# Shaping an antibody Fv against a bacterial phasin

The target, a bacterial phasin family protein: MATPNPSEAELAFNNEVLECASYYQISSSAIANMNAPQMQAVGDRLLNSSKQAVSLAQQYQSKEDVESKLSEIKEKQLASLPNSKSLGSLMGKYKVSCKTLLAAPQKRLDYWIMATM

The starting antibody Fv: VH: QVQLQQSGPRLVRPSQTLSLTCAISGDSITSKNVLWSWIRQSPSRGLEWLGRTYYNSRWNNDYAVSVKSRITVNPDTSRNQFTLQLNSVTPEDTALYYCARVGPMVEGETSNAFDYWGQGTLVTVSS VL: QSALTQPASVSGSPGQSITISCTGTSSYLDDDNDVNWYQQHPDKAPKVLLYENNKRPSGVSSRFSGSKSGNTASLTISGLQAEDQADYHCSSLVDFGRTVFGGGTKLTVL

A model of the two together, with the target as the first chain:
Amino acid sequence: MATPNPSEAELAFNNEVLECASYYQISSSAIANMNAPQMQAVGDRLLNSSKQAVSLAQQYQSKEDVESKLSEIKEKQLASLPNSKSLGSLMGKYKVSCKTLLAAPQKRLDYWIMATM
Amino acid sequence: QVQLQQSGPRLVRPSQTLSLTCAISGDSITSKNVLWSWIRQSPSRGLEWLGRTYYNSRWNNDYAVSVKSRITVNPDTSRNQFTLQLNSVTPEDTALYYCARVGPMVEGETSNAFDYWGQGTLVTVSS
Amino acid sequence: QSALTQPASVSGSPGQSITISCTGTSSYLDDDNDVNWYQQHPDKAPKVLLYENNKRPSGVSSRFSGSKSGNTASLTISGLQAEDQADYHCSSLVDFGRTVFGGGTKLTVL
């Protein structure tokens, strides 16, 4: 469950985690809207990554705060797109960093602990 | 045995619309789990995916970002064919154009590989 | 410029093994991007050789094999034969269902 008073490092970490969750949600929705069976496995993988990111964020913030922040981030990411059919700008920004974060979340949290000292 | 037969003009003037047709035999344009695609090839750009049309509950289209403002891919179920329209062409659109199917490599499955290709149509854009 | 980088040419003698590389940025080619390979003889349409990185369609010789590590996919042709002389293209599925191709590799069999 969420900690009662997340540290500055945990909040910074969670902001990045929720940016990833949003990226994965936008991406999985785009795949679903294609209605292409060939893409279903890709969409399922992105949705699973989104669920992993949300679950991770909920270790440090309440479900309610996570949902509220995630909604805010999603709105900003959607507004940043040059058009609704291309996610290239989001993919360039988030694909690698989010994969790294989810593969080793404690390593990224440790970075924020050091950066906020 | 699936065959894709291309037709259309081979010379197009700048600013006009390039229009090509791909006729399908041995398969249906509404077949489940297939995508009907256009790809072009030039010495400077190599192979370049342009877009596709496919039926799953409804007609769906996806286009490459580089051409999305100029391209339309339309199915014609009565003739079992699909077309490419590329508007406002320039000499940079000179290429060998292929239609291709993305289809199951194993019966009952899906893939993202182009398993059948048309014969190719060399389109020259020149005054 | 192609989204995926392939050597412009490779050569080998009959019976040898050769490898053709296909390299992209992490956005275009990493462990989440499936790579396909196509063989194209002169004046002919491409033909799929491998899909999903290393799977062979029915009728494709086991002399053709594929691998992927990091940002590089590789096509290996063992027991090289004269009819293997062709262009070889890699592709990756990116940007949610869009396909990008390599620049192609001309294989010469000496």

The site is mostly helical. VH meets the target stretch from Asn33 to Gln38, which includes a short loop. VL faces the target's positively charged Arg45, Lys95 and Lys99, along with a hydrophobic patch around Leu87 and Met91.

Binder residues are marked VH or VL, and numbering is sequential along each chain. Each candidate is compared with the baseline, the best design so far. All structures and binding effects are model predictions, and experiments might show something different.

## Candidate 1

What happens when VL N33G and VL R98E are made together?

Result: The pair is expected to help, and both mutations enter the baseline.

VL Asn33 gives up a hydrogen bond to target Lys95, and VL Arg98 one to the backbone of target Lys85. Neither replacement makes a lasting contact. Elsewhere, VL Asp95 gains a salt bridge to target Lys95, VH Arg58 meets target Asn35 and VH Val102 meets target Gln38, while VL Phe96 leaves target Ile31. Removing the asparagine may free the lysine for a charged partner, but neither mutation can be credited alone.

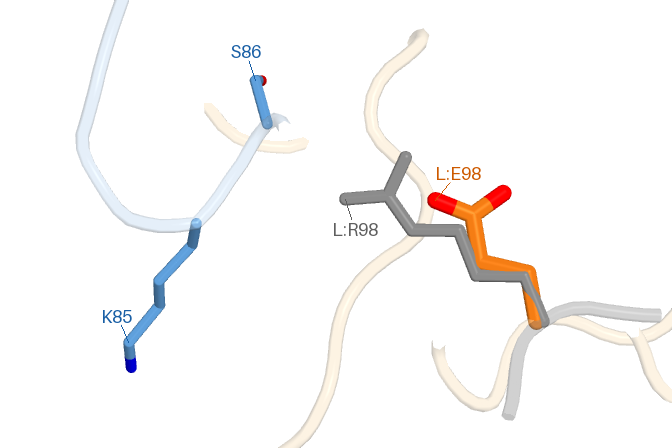
VL R98E near target Lys85 and Ser86, with the old side chain gray, the new one orange and target residues blue. Here and below, any dashes link polar atoms that lie close in one sampled model; the text goes by what most predictions agree on, which may be fewer bonds.

## Candidate 2

How does the design respond to VH L35T with VL L93Y?

Result: This combination is expected to hurt greatly, so the baseline stands.

VH Leu35 rests against target Gln38, and VL Leu93 against target Met39. With both replaced, the Fv cannot be placed reliably. The shorter threonine may leave a gap, or the bulkier tyrosine may crowd the methionine.

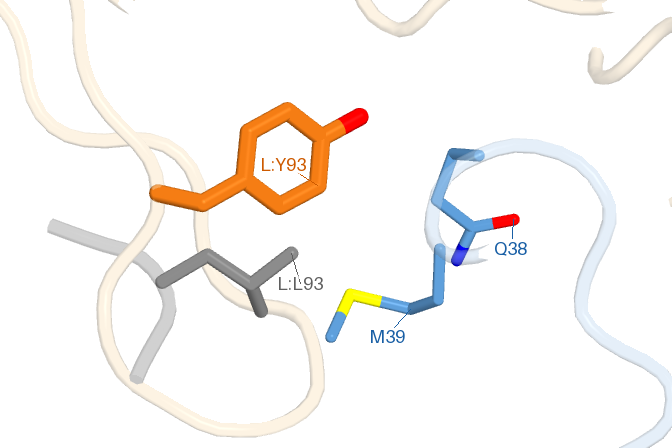
VL L93Y beside target Gln38 and Met39.

## Candidate 3

What does VL V94E do alone?

Result: It is expected to hurt and is not kept.

The valine only grazes target Met39, whereas the longer glutamate lies against target Met91. VL Asp30 gains contacts with target Arg45 and Lys99, and VL Leu93 with target Val42. However, VH Asn56 loses a hydrogen bond to target Asn35, and the recently gained contacts of VH Arg58 and Val102 disappear. The VH losses may outweigh the VL gains in this setting.

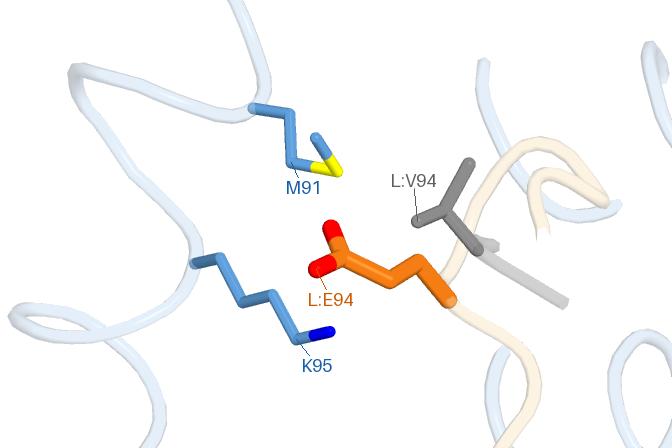
VL V94E with target Met91 and Lys95.

## Candidate 4

What follows from pairing VH Y54E with VL D95M?

Result: Together they are expected to hurt badly, and both are dropped.

VH Tyr54 hydrogen-bonds to the backbone of target Met34 and touches target Ala36, while VL Asp95 forms the salt bridge to target Lys95. Glutamate cannot normally donate that hydrogen bond, and methionine has no charge to offer the lysine. Either loss could explain why no dependable binding arrangement emerges.

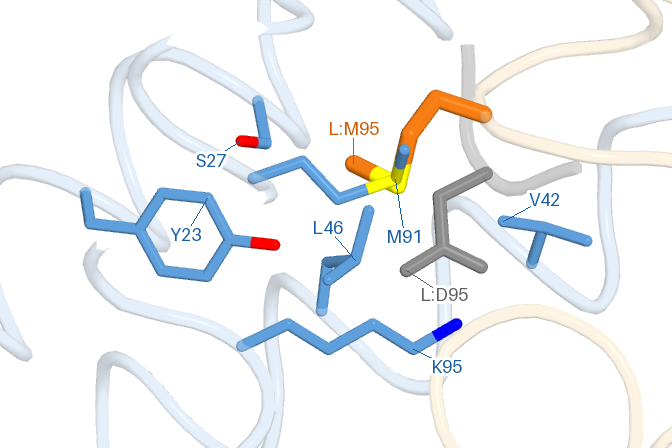
VL D95M, laid onto the earlier design's pose, among target Tyr23, Ser27, Val42, Leu46, Met91 and Lys95.

## Candidate 5

How does VH N112S, in CDR-H3, fare?

Result: The serine is expected to help, and it joins the baseline.

The asparagine only brushes target Gln38, and the serine has no consistent partner. VL Leu93 now reaches that glutamine, and VL Phe96 meets target Gly88. A smaller side chain here may let other residues settle closer to the target.

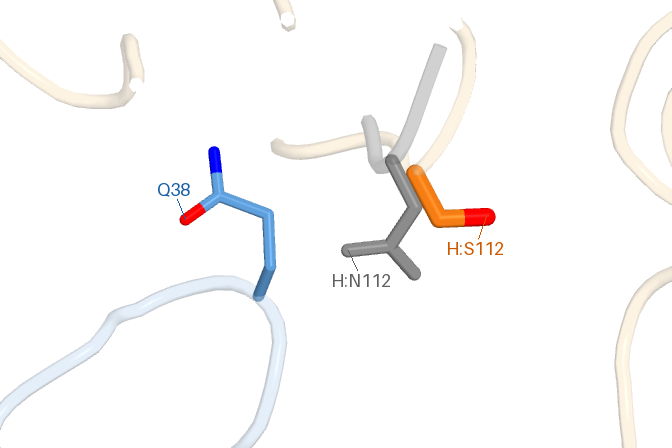
VH N112S near target Gln38.

## Candidate 6

What is the effect of VH V106S, in the same loop?

Result: This mutation is expected to hurt severely, so the valine stays.

Neither side chain holds a contact with the target. VH Asn33 and VL Phe96 gain contacts while VH Arg58 and VL Leu93 lose some, an exchange that does not explain so large a setback. The valine might support the loop's own shape.

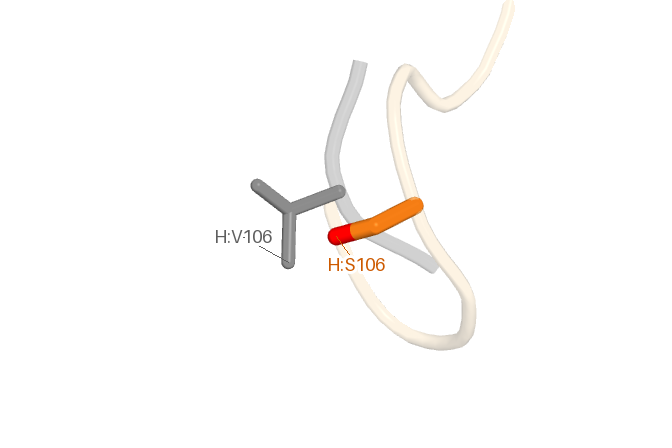
VH V106S, with no target residue close enough to draw.

## Candidate 7

What comes of VH I29V, in CDR-H1?

Result: Shortening this side chain is expected to hurt, and the baseline is unchanged.

The position makes no sustained target contact before or after, although VL Leu93 loses touch with target Gln38. Any effect is probably indirect, and the contacts do not show how it arises.

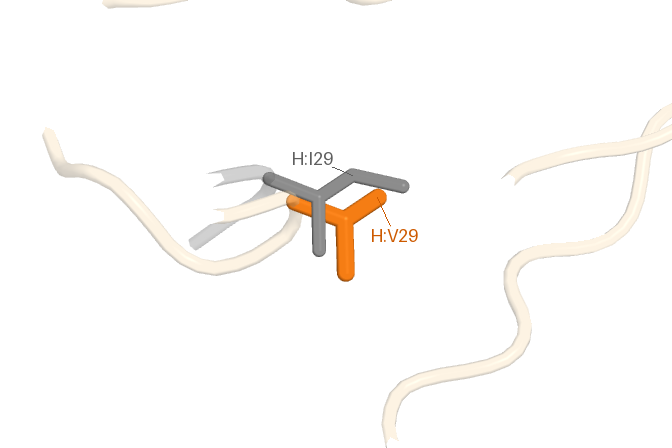
VH I29V, with no target residue near enough to show.

## Candidate 8

How does VL V94E behave now that the baseline carries VH Ser112?

Result: Again it is expected to hurt, and it is set aside.

The position once more trades a glancing contact with target Met39 for a fuller one with Met91. VL Ser27 gains contacts with target Lys95 and Val96, and VL Asp32 a backbone hydrogen bond to target Arg45, while VL Ser26 loses its bond to target Lys95. As before, VH Arg58 parts from target Asn35 and VH Val102 from target Gln38.

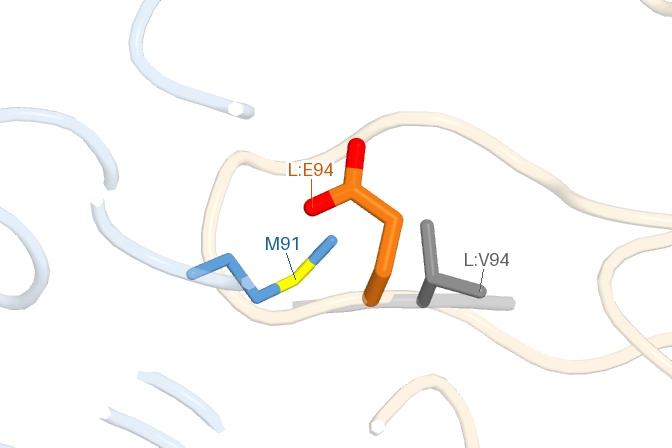
VL V94E beside target Met91.

## Candidate 9

What do VH Y54T and VL D31Q do in combination?

Result: They are expected to hurt a great deal, and neither is retained.

The Fv's position becomes uncertain. Threonine is probably too short to reproduce the tyrosine's contacts with target Met34 and Ala36. VL Asp31 only skims target Lys99, but glutamine removes a negative charge near that lysine, so both mutations could contribute.

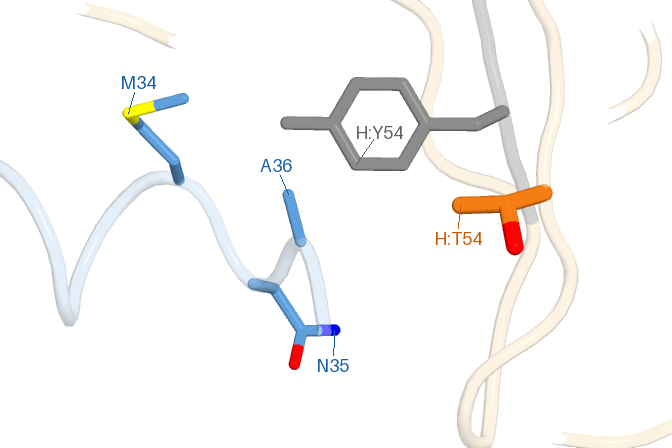
VH Y54T with target Met34, Asn35 and Ala36.

## Candidate 10

What happens with VH D115N, at the base of CDR-H3?

Result: The swap is expected to hurt sharply, so the aspartate remains.

VH Asp115 has no regular target partner, yet its neutral counterpart leaves the model without a convincing complex. Interface contacts do not explain this. The charge may help organize the loop from within the antibody.

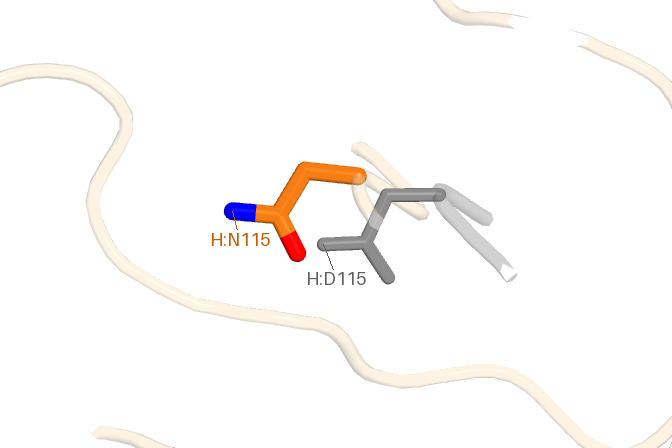
VH D115N, with no target residue within drawing distance.

## Candidate 11

What if VH I29V and VL V94E are combined?

Result: Together they are expected to help, and both pass into the baseline.

VH Val29 still makes no lasting target contact, and VL Glu94 again lies against target Met91. VL Leu93 gains target Val42, and VL Asp95 now touches and hydrogen-bonds to target Tyr23. VH Arg58 lets go of target Asn33 and Asn35, and VH Val102 of target Gln38.

Each mutation alone is expected to hurt this same baseline, so the benefit belongs to the pair. The bond to target Tyr23, gained with neither single mutation, may tip the balance.

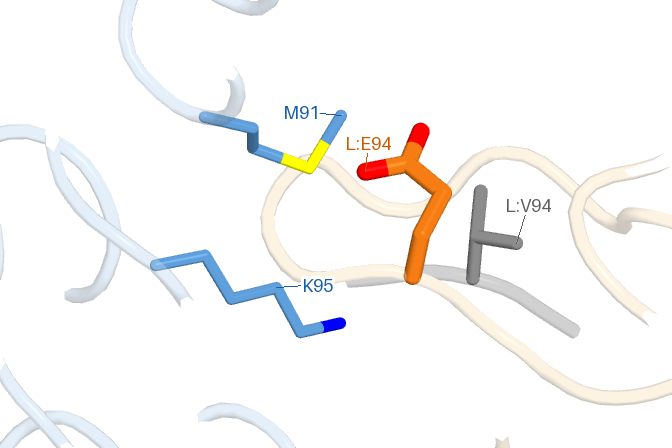
VL V94E near target Met91 and Lys95.

## Candidate 12

How do VH L35N and VH T110Q affect the design?

Result: The two are expected to hurt heavily, and the baseline holds.

VH Leu35 sits against target Gln38, while VH Thr110 lightly touches target Pro37 and Gln38. The variant has no trustworthy placement. A polar asparagine may be a poor substitute for leucine's nonpolar surface, or the longer glutamine may not fit.

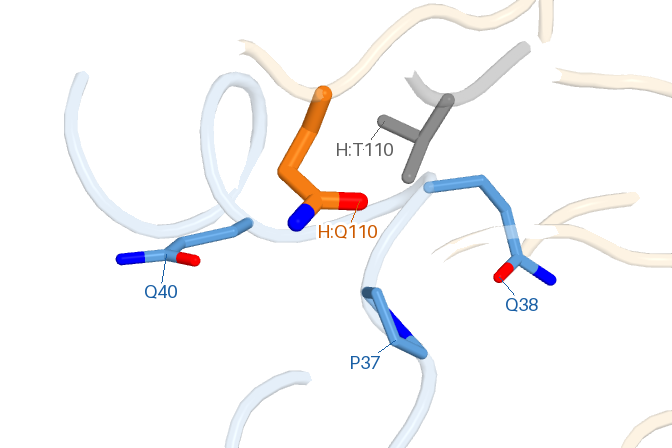
VH T110Q with target Pro37, Gln38 and Gln40.

## Candidate 13

What is the outcome of VL D32Q plus VL D95Y?

Result: Replacing these aspartates is expected to hurt greatly, so both stay in place.

VL Asp32 lies along target Arg45 and forms a salt bridge with target Lys99. VL Asp95 pairs with target Lys95, hydrogen-bonds to Tyr23 and nestles against Leu46 and Met91. No clear binding mode survives. Lost charge pairing is a plausible cause, and tyrosine may also be too large for its surroundings.

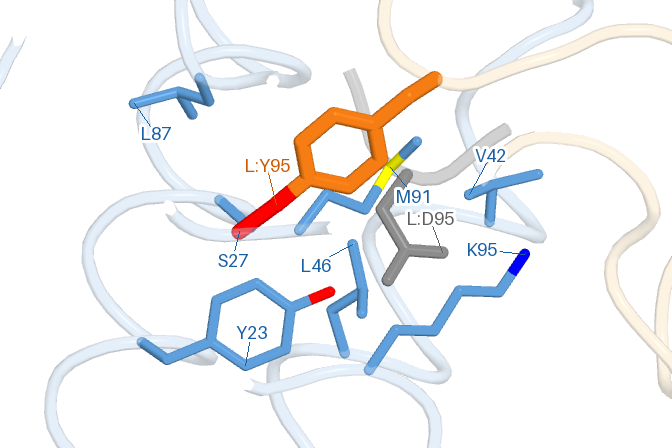
VL D95Y among target Tyr23, Ser27, Val42, Leu46, Leu87, Met91 and Lys95.

## Candidate 14

What does VH L35Y do by itself?

Result: Tyrosine here is expected to hurt badly and is not carried forward.

Changing only the leucine that meets target Gln38 is enough to leave the complex poorly defined. The aromatic ring may be too bulky. A need for leucine's size and shape would also fit the threonine and asparagine candidates, though each carries a second mutation.

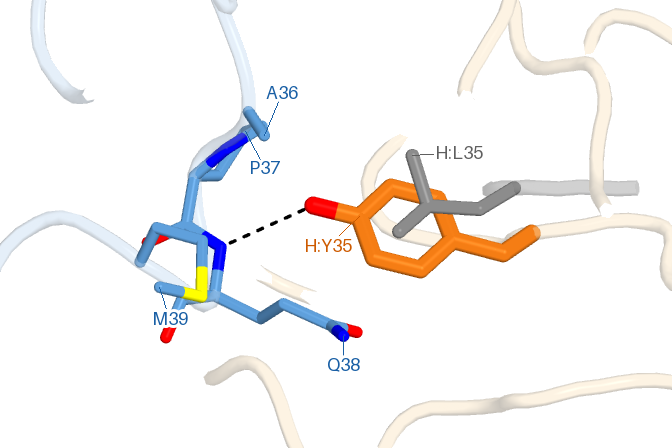
VH L35Y beside target Ala36, Pro37, Gln38 and Met39.

## Candidate 15

How does the design fare with VH S112D and VL G97E?

Result: The pair is expected to hurt severely, and neither mutation is adopted.

VH Ser112 just reaches target Gln38 in this baseline, and VL Gly97 grazes target Ile31, Met34 and Met39. The variant cannot be positioned with confidence. Glutamate may force bulk and charge against those hydrophobic residues, while aspartate adds charge and restores roughly the size of the original asparagine.

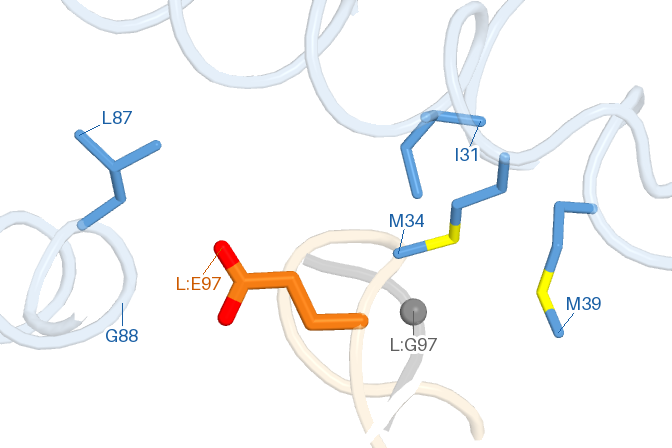
VL G97E, laid onto the earlier design's pose, with target Ile31, Met34, Met39, Leu87 and Gly88.

## The final design and what the target favors

The best design overall is candidate 11: VH: QVQLQQSGPRLVRPSQTLSLTCAISGDSVTSKNVLWSWIRQSPSRGLEWLGRTYYNSRWNNDYAVSVKSRITVNPDTSRNQFTLQLNSVTPEDTALYYCARVGPMVEGETSSAFDYWGQGTLVTVSS VL: QSALTQPASVSGSPGQSITISCTGTSSYLDDDGDVNWYQQHPDKAPKVLLYENNKRPSGVSSRFSGSKSGNTASLTISGLQAEDQADYHCSSLEDFGETVFGGGTKLTVL

It carries VH I29V and N112S with VL N33G, V94E and R98E. Its predicted binding is far better than that of the starting Fv, and its interface is modelled with confidence.

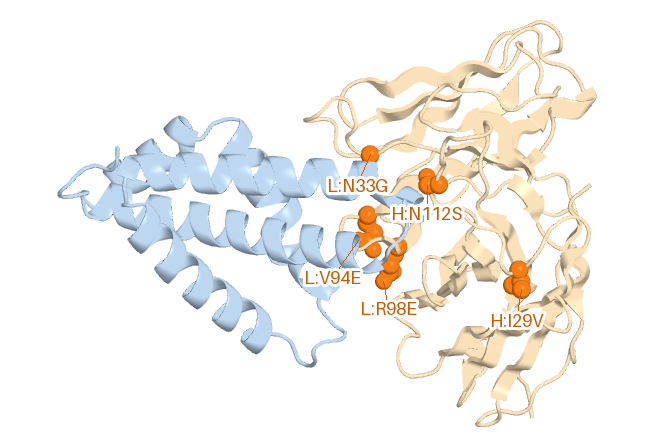
The whole final complex, with the target pale blue, the binder pale orange and side chains that differ from the start as orange spheres.

On VH, the predictions favor Leu35 against target Gln38 and an aromatic hydrogen-bond donor, Tyr54, at target Met34 and Ala36. Polar contacts surround them: VH Asn56 and Asn60 bond to target Asn35, and the backbone of VH Asn33 bonds to target Gln38. At VH position 112, a small serine is preferred to asparagine.

On VL, they favor acidic side chains facing the target's lysines, with Asp32 at target Lys99 and Asp95 at target Lys95 and Tyr23. Hydrophobic side chains cover the nonpolar surface: VL Leu93 meets target Met39 and Val42, and VL Phe96 lies between the target helices bearing Ile26 and Leu87. VL Glu94, against target Met91, is favored only alongside VH Val29.

The predictions argue against extra bulk at VH Leu35 and against VH V106S and D115N, even though those last positions lack lasting target contacts. With less certainty, because the mutations come in pairs, they also discourage replacing VH Tyr54, neutralizing the VL aspartates that face lysines, and enlarging VL Leu93 or Gly97.